Student: Which surface of the target, a bacterial TusA family sulfurtransferase, does this nanobody cover?

Target: MSFLDITGDVCPMTLVRVRMALEQVGPGQELEILMAPGEPVASIPRTLRDEGHEVVSVERDGGAFRVRVRKKA

Starting nanobody: QVQLQESGGGLVQAGGSLRLSCAVSGSTFSPDDMGWYRQAPGKQREFVASITSGGITLYRDSVKGRFTISRDNAKNTVYLQMNSLKPEDTAVYYCNALLIYGSDVTDIKLYWGQGTQVTVSS

Structure prediction before any mutation:
């Protein structure tokens, strides 16, 4: 499972880095993303699902959120 | 309806301090997270700090050690103590509140205040 930490990034770099990481993930494989509360967690999971990926989970991890995404086929 | 009201902005000289406040009203429960973003003219809105209902904090690196976020859960109010202010901290500061109504990604709602101006003169 691949992992990406974007808690230090600003919009739009957050989504750019997520998309770049997903390019390195094979279809049906998972990416785990650590992201800040607020704007990233309110928008990125929905955006990825709208693009056809599966959002497996959104879970709190301390002051941040840990999001698991399965890349579309 | 959920409303957020910021206060405490103003003009301050470099090296000075300001304390921002933001009260949340109209919520059916205490926000899961409260926080601050800022936007300088011609720039993207950027994360500054956040605090969970349990008091766990997260800061942008450039403000660590200078800014302190805190909250009063009984008042649904978040504070940002800004010390050692620099001209690059000049921005409109926006309070936000994250409310999680359910387990679906569409149940994660983010509410914003109107913003309060912070101006740091050199």
């Amino acid at each position: 499972m691949s992992f990406l930490d974007i808690t230090g990034d600003v919009c739009p770099m957050t989504l750019v880095r997520v998309r770049m990481a997903l390019e390195q993930v094979g279809p049906g494989q998972e990416l785990e993303i650590l992201m800040a509360p607020g704007e990233p967690v309110a928008s990125i999971p929905r955006t990825l699902r709208d693009e056809g990926h599966e959002v497996v989970s959104v879970e709190r991890d301390g002051g941040a959120f840990r999001v698991r995404v399965r890349k579309k086929a | 309806q959920v409303q957020l009201q910021e206060s405490g902005g103003g003009l301050v000289q470099a090296g000075g301090s300001l304390r921002l406040s933001c009260a949340v009203s109209g919520s059916t429960f205490s926000p899961d997270d409260m926080g601050w973003y800022r936007q300088a003219p011609g720039k993207q809105r950027e994360f500054v700090a956040s605090i969970t209902s349990g008091g766990i904090t997260l800061y942008r690196d450039s403000v660590k050690g200078r800014f302190t976020i805190s909250r009063d859960n009984a008042k649904n109010t978040v504070y940002l103590q800004m010390n050692s202010l620099k001209p690059e901290d000049t921005a409109v500061y926006y309070c936000n509140a994250l409310l999680i109504y359910g387990s679906d990604v569409t149940d994660i709602k983010l509410y914003w205040g109107q913003g309060t101006q912070v101006t740091v003169s050199s």

Tutor: It covers the target's P37 loop, the helix from E39 to R49, and a strand and turn running from V55 to F65. Numbering is sequential along each chain, with no antibody scheme. All structures and binding outcomes here are predictions, unsupported by measurement.

Student: What happens when the nanobody takes the substitutions D33E, S50F and V105E?

Tutor: The predicted loss is large, so the start remains the running best. D33 originally pairs with target R60, S50 grazes P37, and V105 nestles against the helix. The variant has no reliable placement, which leaves the cause open.

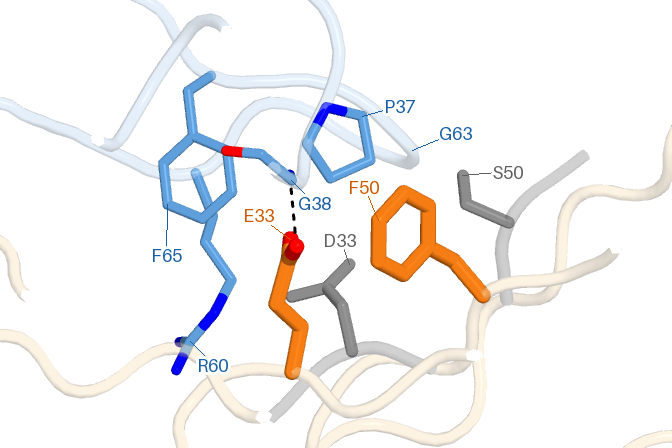
D33E and S50F near target P37, R60 and F65, with old side chains gray, new ones orange and target residues blue. Only one of the repeated predictions is pictured each time, with dashes for its possible hydrogen bonds; a bond that most other predictions lack is treated as absent in the text.

Student: What about T52S and I56T in CDR2?

Tutor: Predicted affinity is higher, and both carry forward. The smaller S52 only brushes target R60, while T56 keeps isoleucine's contact with G62. Binder F47, S50 and L58 gain packing, so trimming may let this face settle closer.

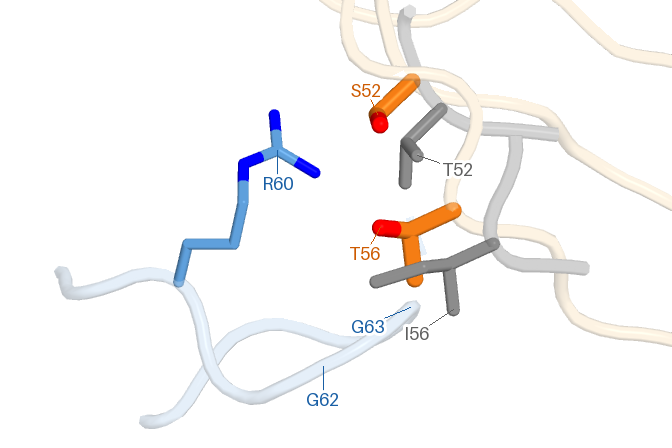
I56T and T52S beside target R60, G62 and G63.

Student: And F29R, S103G and V105P?

Tutor: This step is predicted to be advantageous and becomes the running best. Positions 29 and 103 make no lasting contact before or after. Valine touches target P45, R46, R49 and V55, whereas proline lies on V55 and V58. Its rigid ring may reposition CDR3, though none of the three is tested alone.

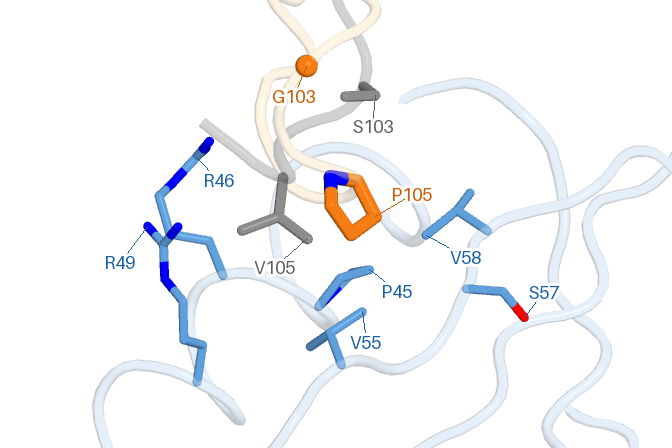
V105P and S103G with target R46, R49, V55 and V58.

Student: How do D104Q, T106Y and I108M fare?

Tutor: They give a poorer predicted binder and are dropped. Neutral glutamine loses the salt bridge to target R49. T106 now fits against the helix, hydrogen-bonding to R46 and R49, but the bulkier tyrosine touches only V58. Methionine keeps target V41 and loses A42.

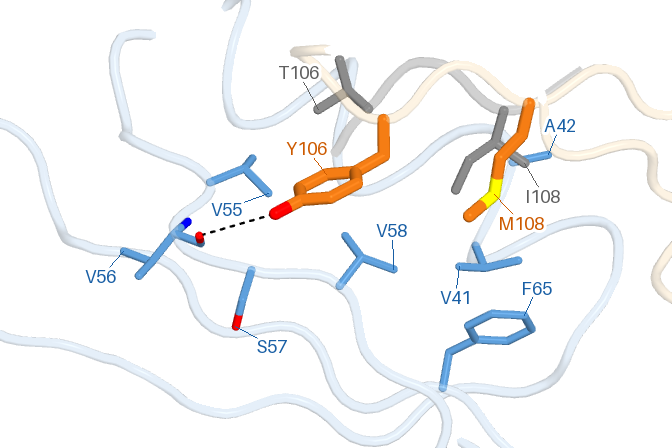
T106Y and I108M near target V41, A42 and V58.

Student: What do D33E, S50T and T56D do?

Tutor: Predicted affinity is much lower, so nothing is kept. E33 still pairs with target R60, T50 still meets P37, and D56 still meets G62. However, binder D32 loses its backbone hydrogen bond to R60, and framework Y37 and Q44 lose packing, suggesting a shifted fit.

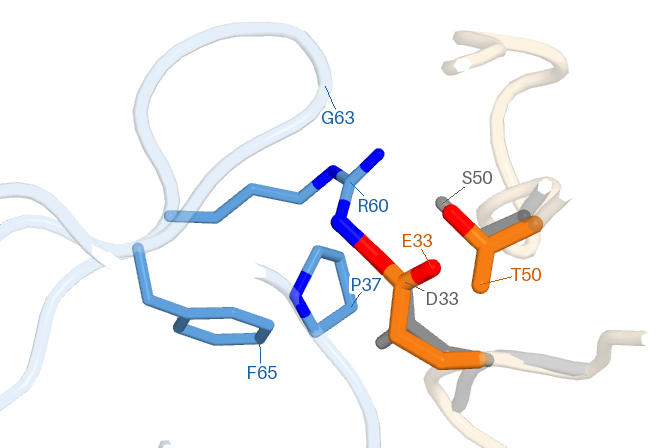
D33E and S50T beside target P37, R60 and F65.

Student: Suppose we take L58A, P105V and T106S?

Tutor: That is predicted to be very damaging, and the running best stands. Alanine cannot reach leucine's target partners A36, G63 and A64. Valine returns to the helix, while serine, lacking threonine's methyl group, barely reaches R46 and loses the hydrogen bonds.

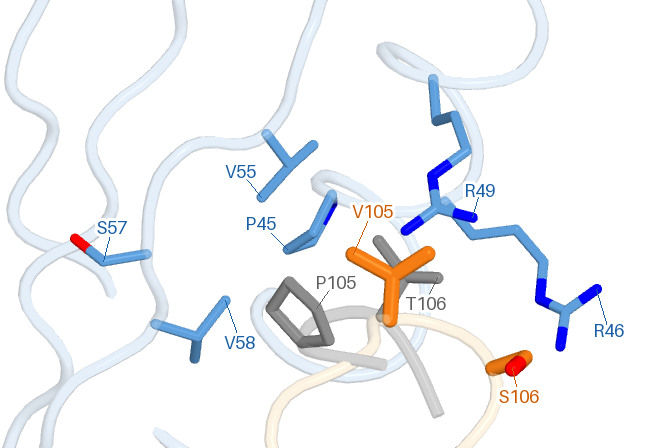
P105V and T106S with target P45, R46, R49 and V55.

Student: What comes of L58F and L99Y?

Tutor: A predicted gain, and both join the running best. Phenylalanine keeps target G63 and A64 and exchanges A36 for T7 and P37. An aromatic ring lies well against proline and glycine, which may explain this. Position 99 makes no stable contact either way, but could contribute indirectly.

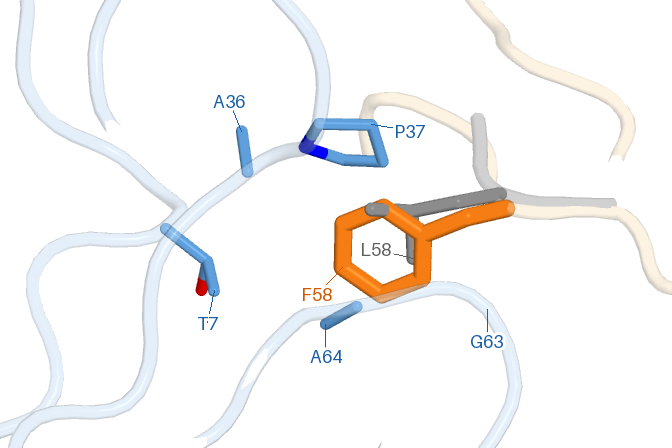
L58F among target T7, A36, P37, G63 and A64.

Student: How about D33L with I100F?

Tutor: The pair brings a large predicted loss and is discarded. D33 and I100 both touch target F65, and leucine cannot reproduce aspartate's salt bridge to R60. That is a plausible cost, but no dependable complex emerges to show new contacts.

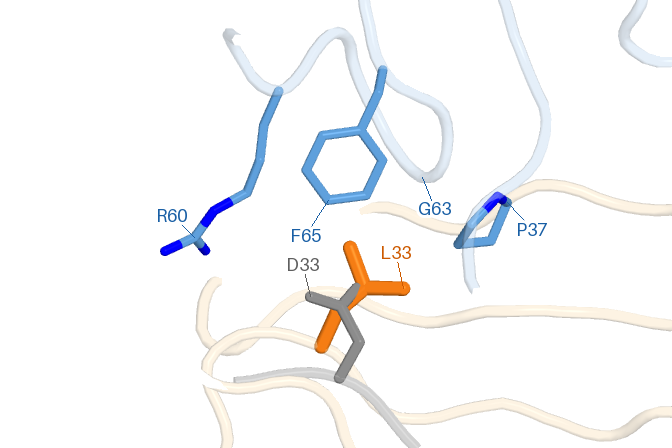
D33L near target P37, R60 and F65.

Student: And S50T with T56R?

Tutor: This is a far poorer predicted binder, so neither stays. The two positions still touch target P37 and G62, yet binder D33, Q44 and F47 each lose packing. S50T also features in an earlier large loss, hinting at little room beside P37, although position 56 changes both times.

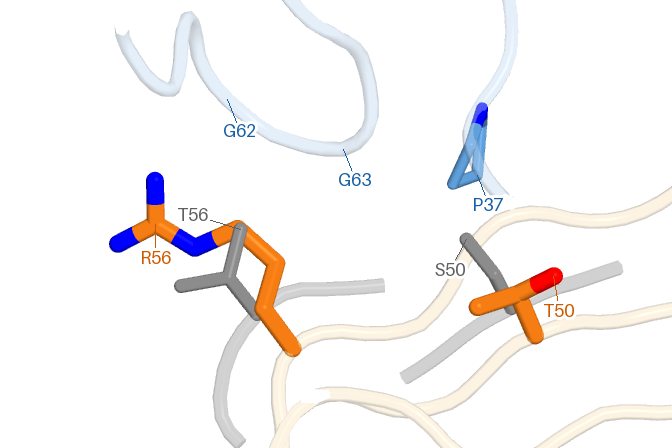
S50T and T56R beside target P37, G62 and G63.

Student: What if T56I, F58L and P105V restore those starting residues?

Tutor: Predicted affinity is lower, and the reversals are set aside. I56 keeps target G62, but leucine gives up T7 and P37 for A36, and valine loses proline's contact with S57. Binder L98 also leaves V41 and F65, and T106 loses its backbone bond to R46.

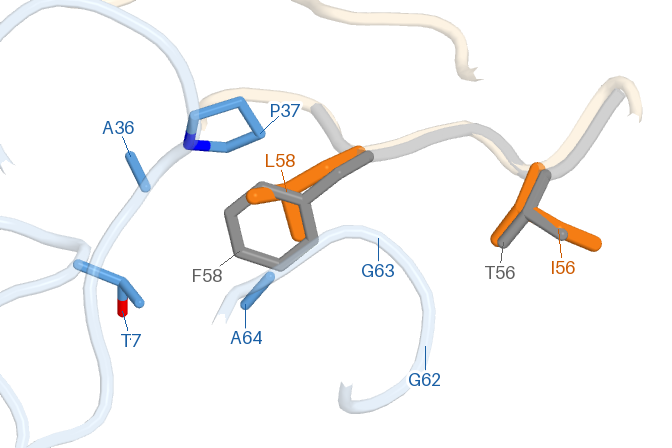
F58L and T56I with target T7, P37, G62 and G63.

Student: What follows from I108V and L110E?

Tutor: They are predicted to be severely damaging and are not retained. I108 covers target V41 and A42, and L110 covers G38, E39 and A42. Glutamate could be repelled by E39, though the variant's position is too uncertain to confirm this.

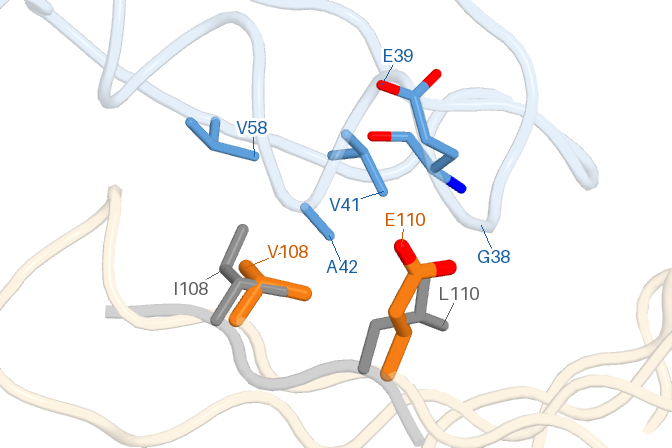
L110E and I108V near target G38, E39, V41 and A42.

Student: And I108V paired with L98V?

Tutor: A predicted loss leaves the running best unchanged. V98 merely grazes target G38, where leucine reaches V41 and F65. V108 keeps A42 and gains a backbone hydrogen bond to R46, but also loses V41. Shorter side chains probably leave this hydrophobic patch underfilled.

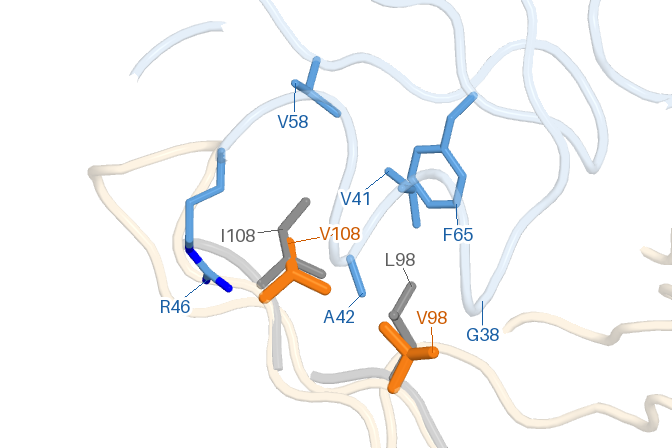
I108V and L98V with target V41, A42, R46 and F65.

Student: What is the effect of T56I and I100V?

Tutor: The result is a poorer predicted binder, and it is not adopted. Position 56 touches target G62 either way, while valine, one carbon shorter than isoleucine, scarcely reaches F65. Weaker packing there may be the cost, but T56I could share the blame.

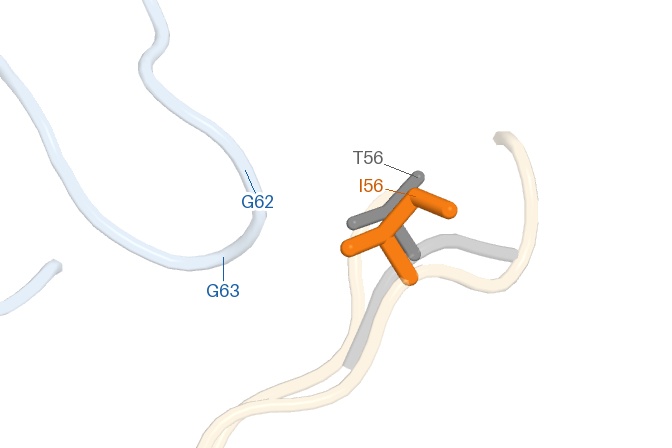
T56I beside target G62 and G63.

Student: Where do D104S and L110M lead?

Tutor: To much lower predicted affinity, so both are dropped. Serine lacks aspartate's charge for target R49, and flexible methionine replaces the branched leucine over G38, E39 and A42. No trustworthy pose appears, so the new contacts are unknown.

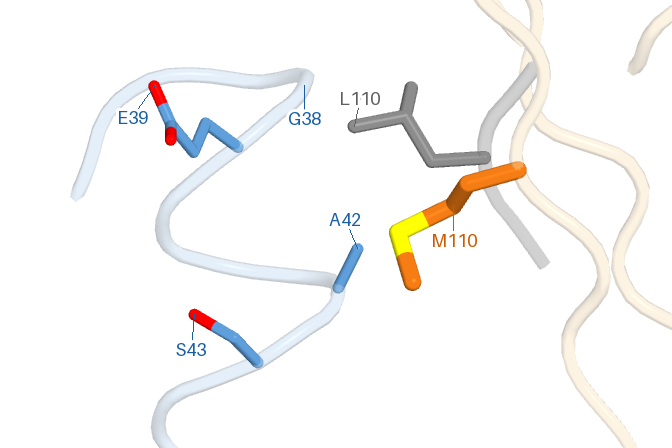
L110M, laid onto the earlier design's pose, near target G38, E39 and A42.

Student: What about S50P, I100F and D107G?

Tutor: The predicted loss is large, and the running best holds. Each position keeps its target partner: P37, F65 and, faintly, R46. Binder F47 loses A36 and P37, and D32 loses its bond to R60. Proline may distort the strand, but the contacts single out no cause.

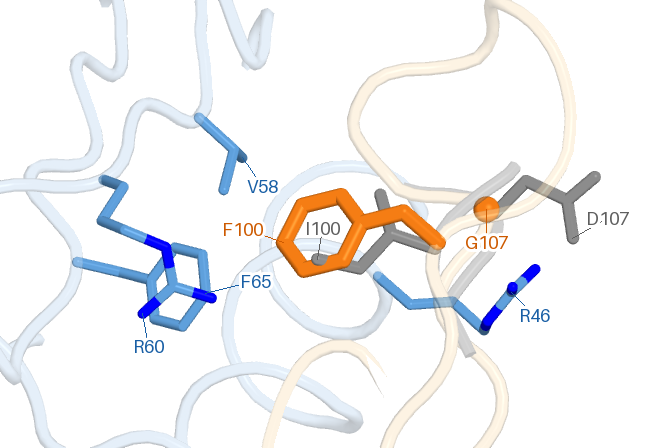
I100F and D107G with target R46, R60 and F65.

Student: And D33W, L98F and I100W?

Tutor: These are predicted to be highly damaging and are left out. All three original residues touch target F65, so larger rings could crowd it, and tryptophan cannot form the R60 salt bridge. With no credible placement, this remains an inference.

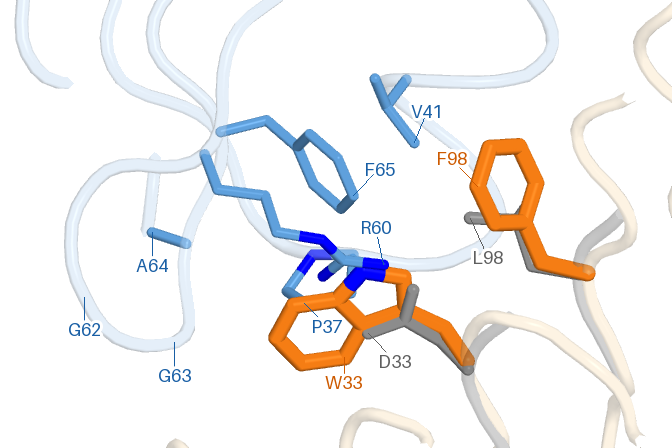
L98F and D33W, laid onto the earlier design's pose, near target V41, R60 and F65.

Student: Which design is best overall?

Tutor: The one carrying F29R, T52S, I56T, L58F, L99Y, S103G and V105P. Its predicted affinity is far higher than the start's, and its interface is modelled with confidence.

Final nanobody: QVQLQESGGGLVQAGGSLRLSCAVSGSTRSPDDMGWYRQAPGKQREFVASISSGGTTFYRDSVKGRFTISRDNAKNTVYLQMNSLKPEDTAVYYCNALYIYGGDPTDIKLYWGQGTQVTVSS

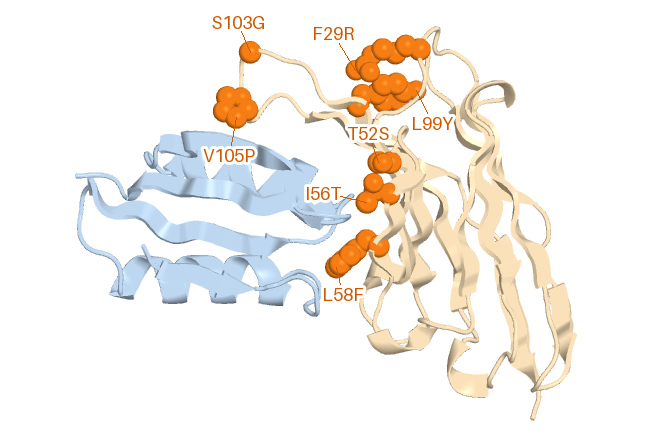
The final complex, target pale blue and binder pale orange, with side chains that differ from the start as orange spheres.

Student: So what does this target want from a binder?

Tutor: The predictions favor aspartates at binder positions 33 and 104, facing target R60 and R49. Between them, binder L98, I100, I108 and L110 supply branched hydrophobic side chains for target V41, A42 and F65. Proline at binder 105 suits the target strand, and threonine at 106 both packs and hydrogen-bonds against the helix. Around target P37 and the G62 turn, the preference is for small polar residues at binder 50, 52 and 56 and an aromatic ring at 58. Framework Y37, R45 and W112 surround target E39.

Because substitutions come in groups, individual preferences are inferred. The predictions argue against removing either salt bridge, shortening the hydrophobic side chains, crowding target F65 or P37, and placing an acid beside target E39.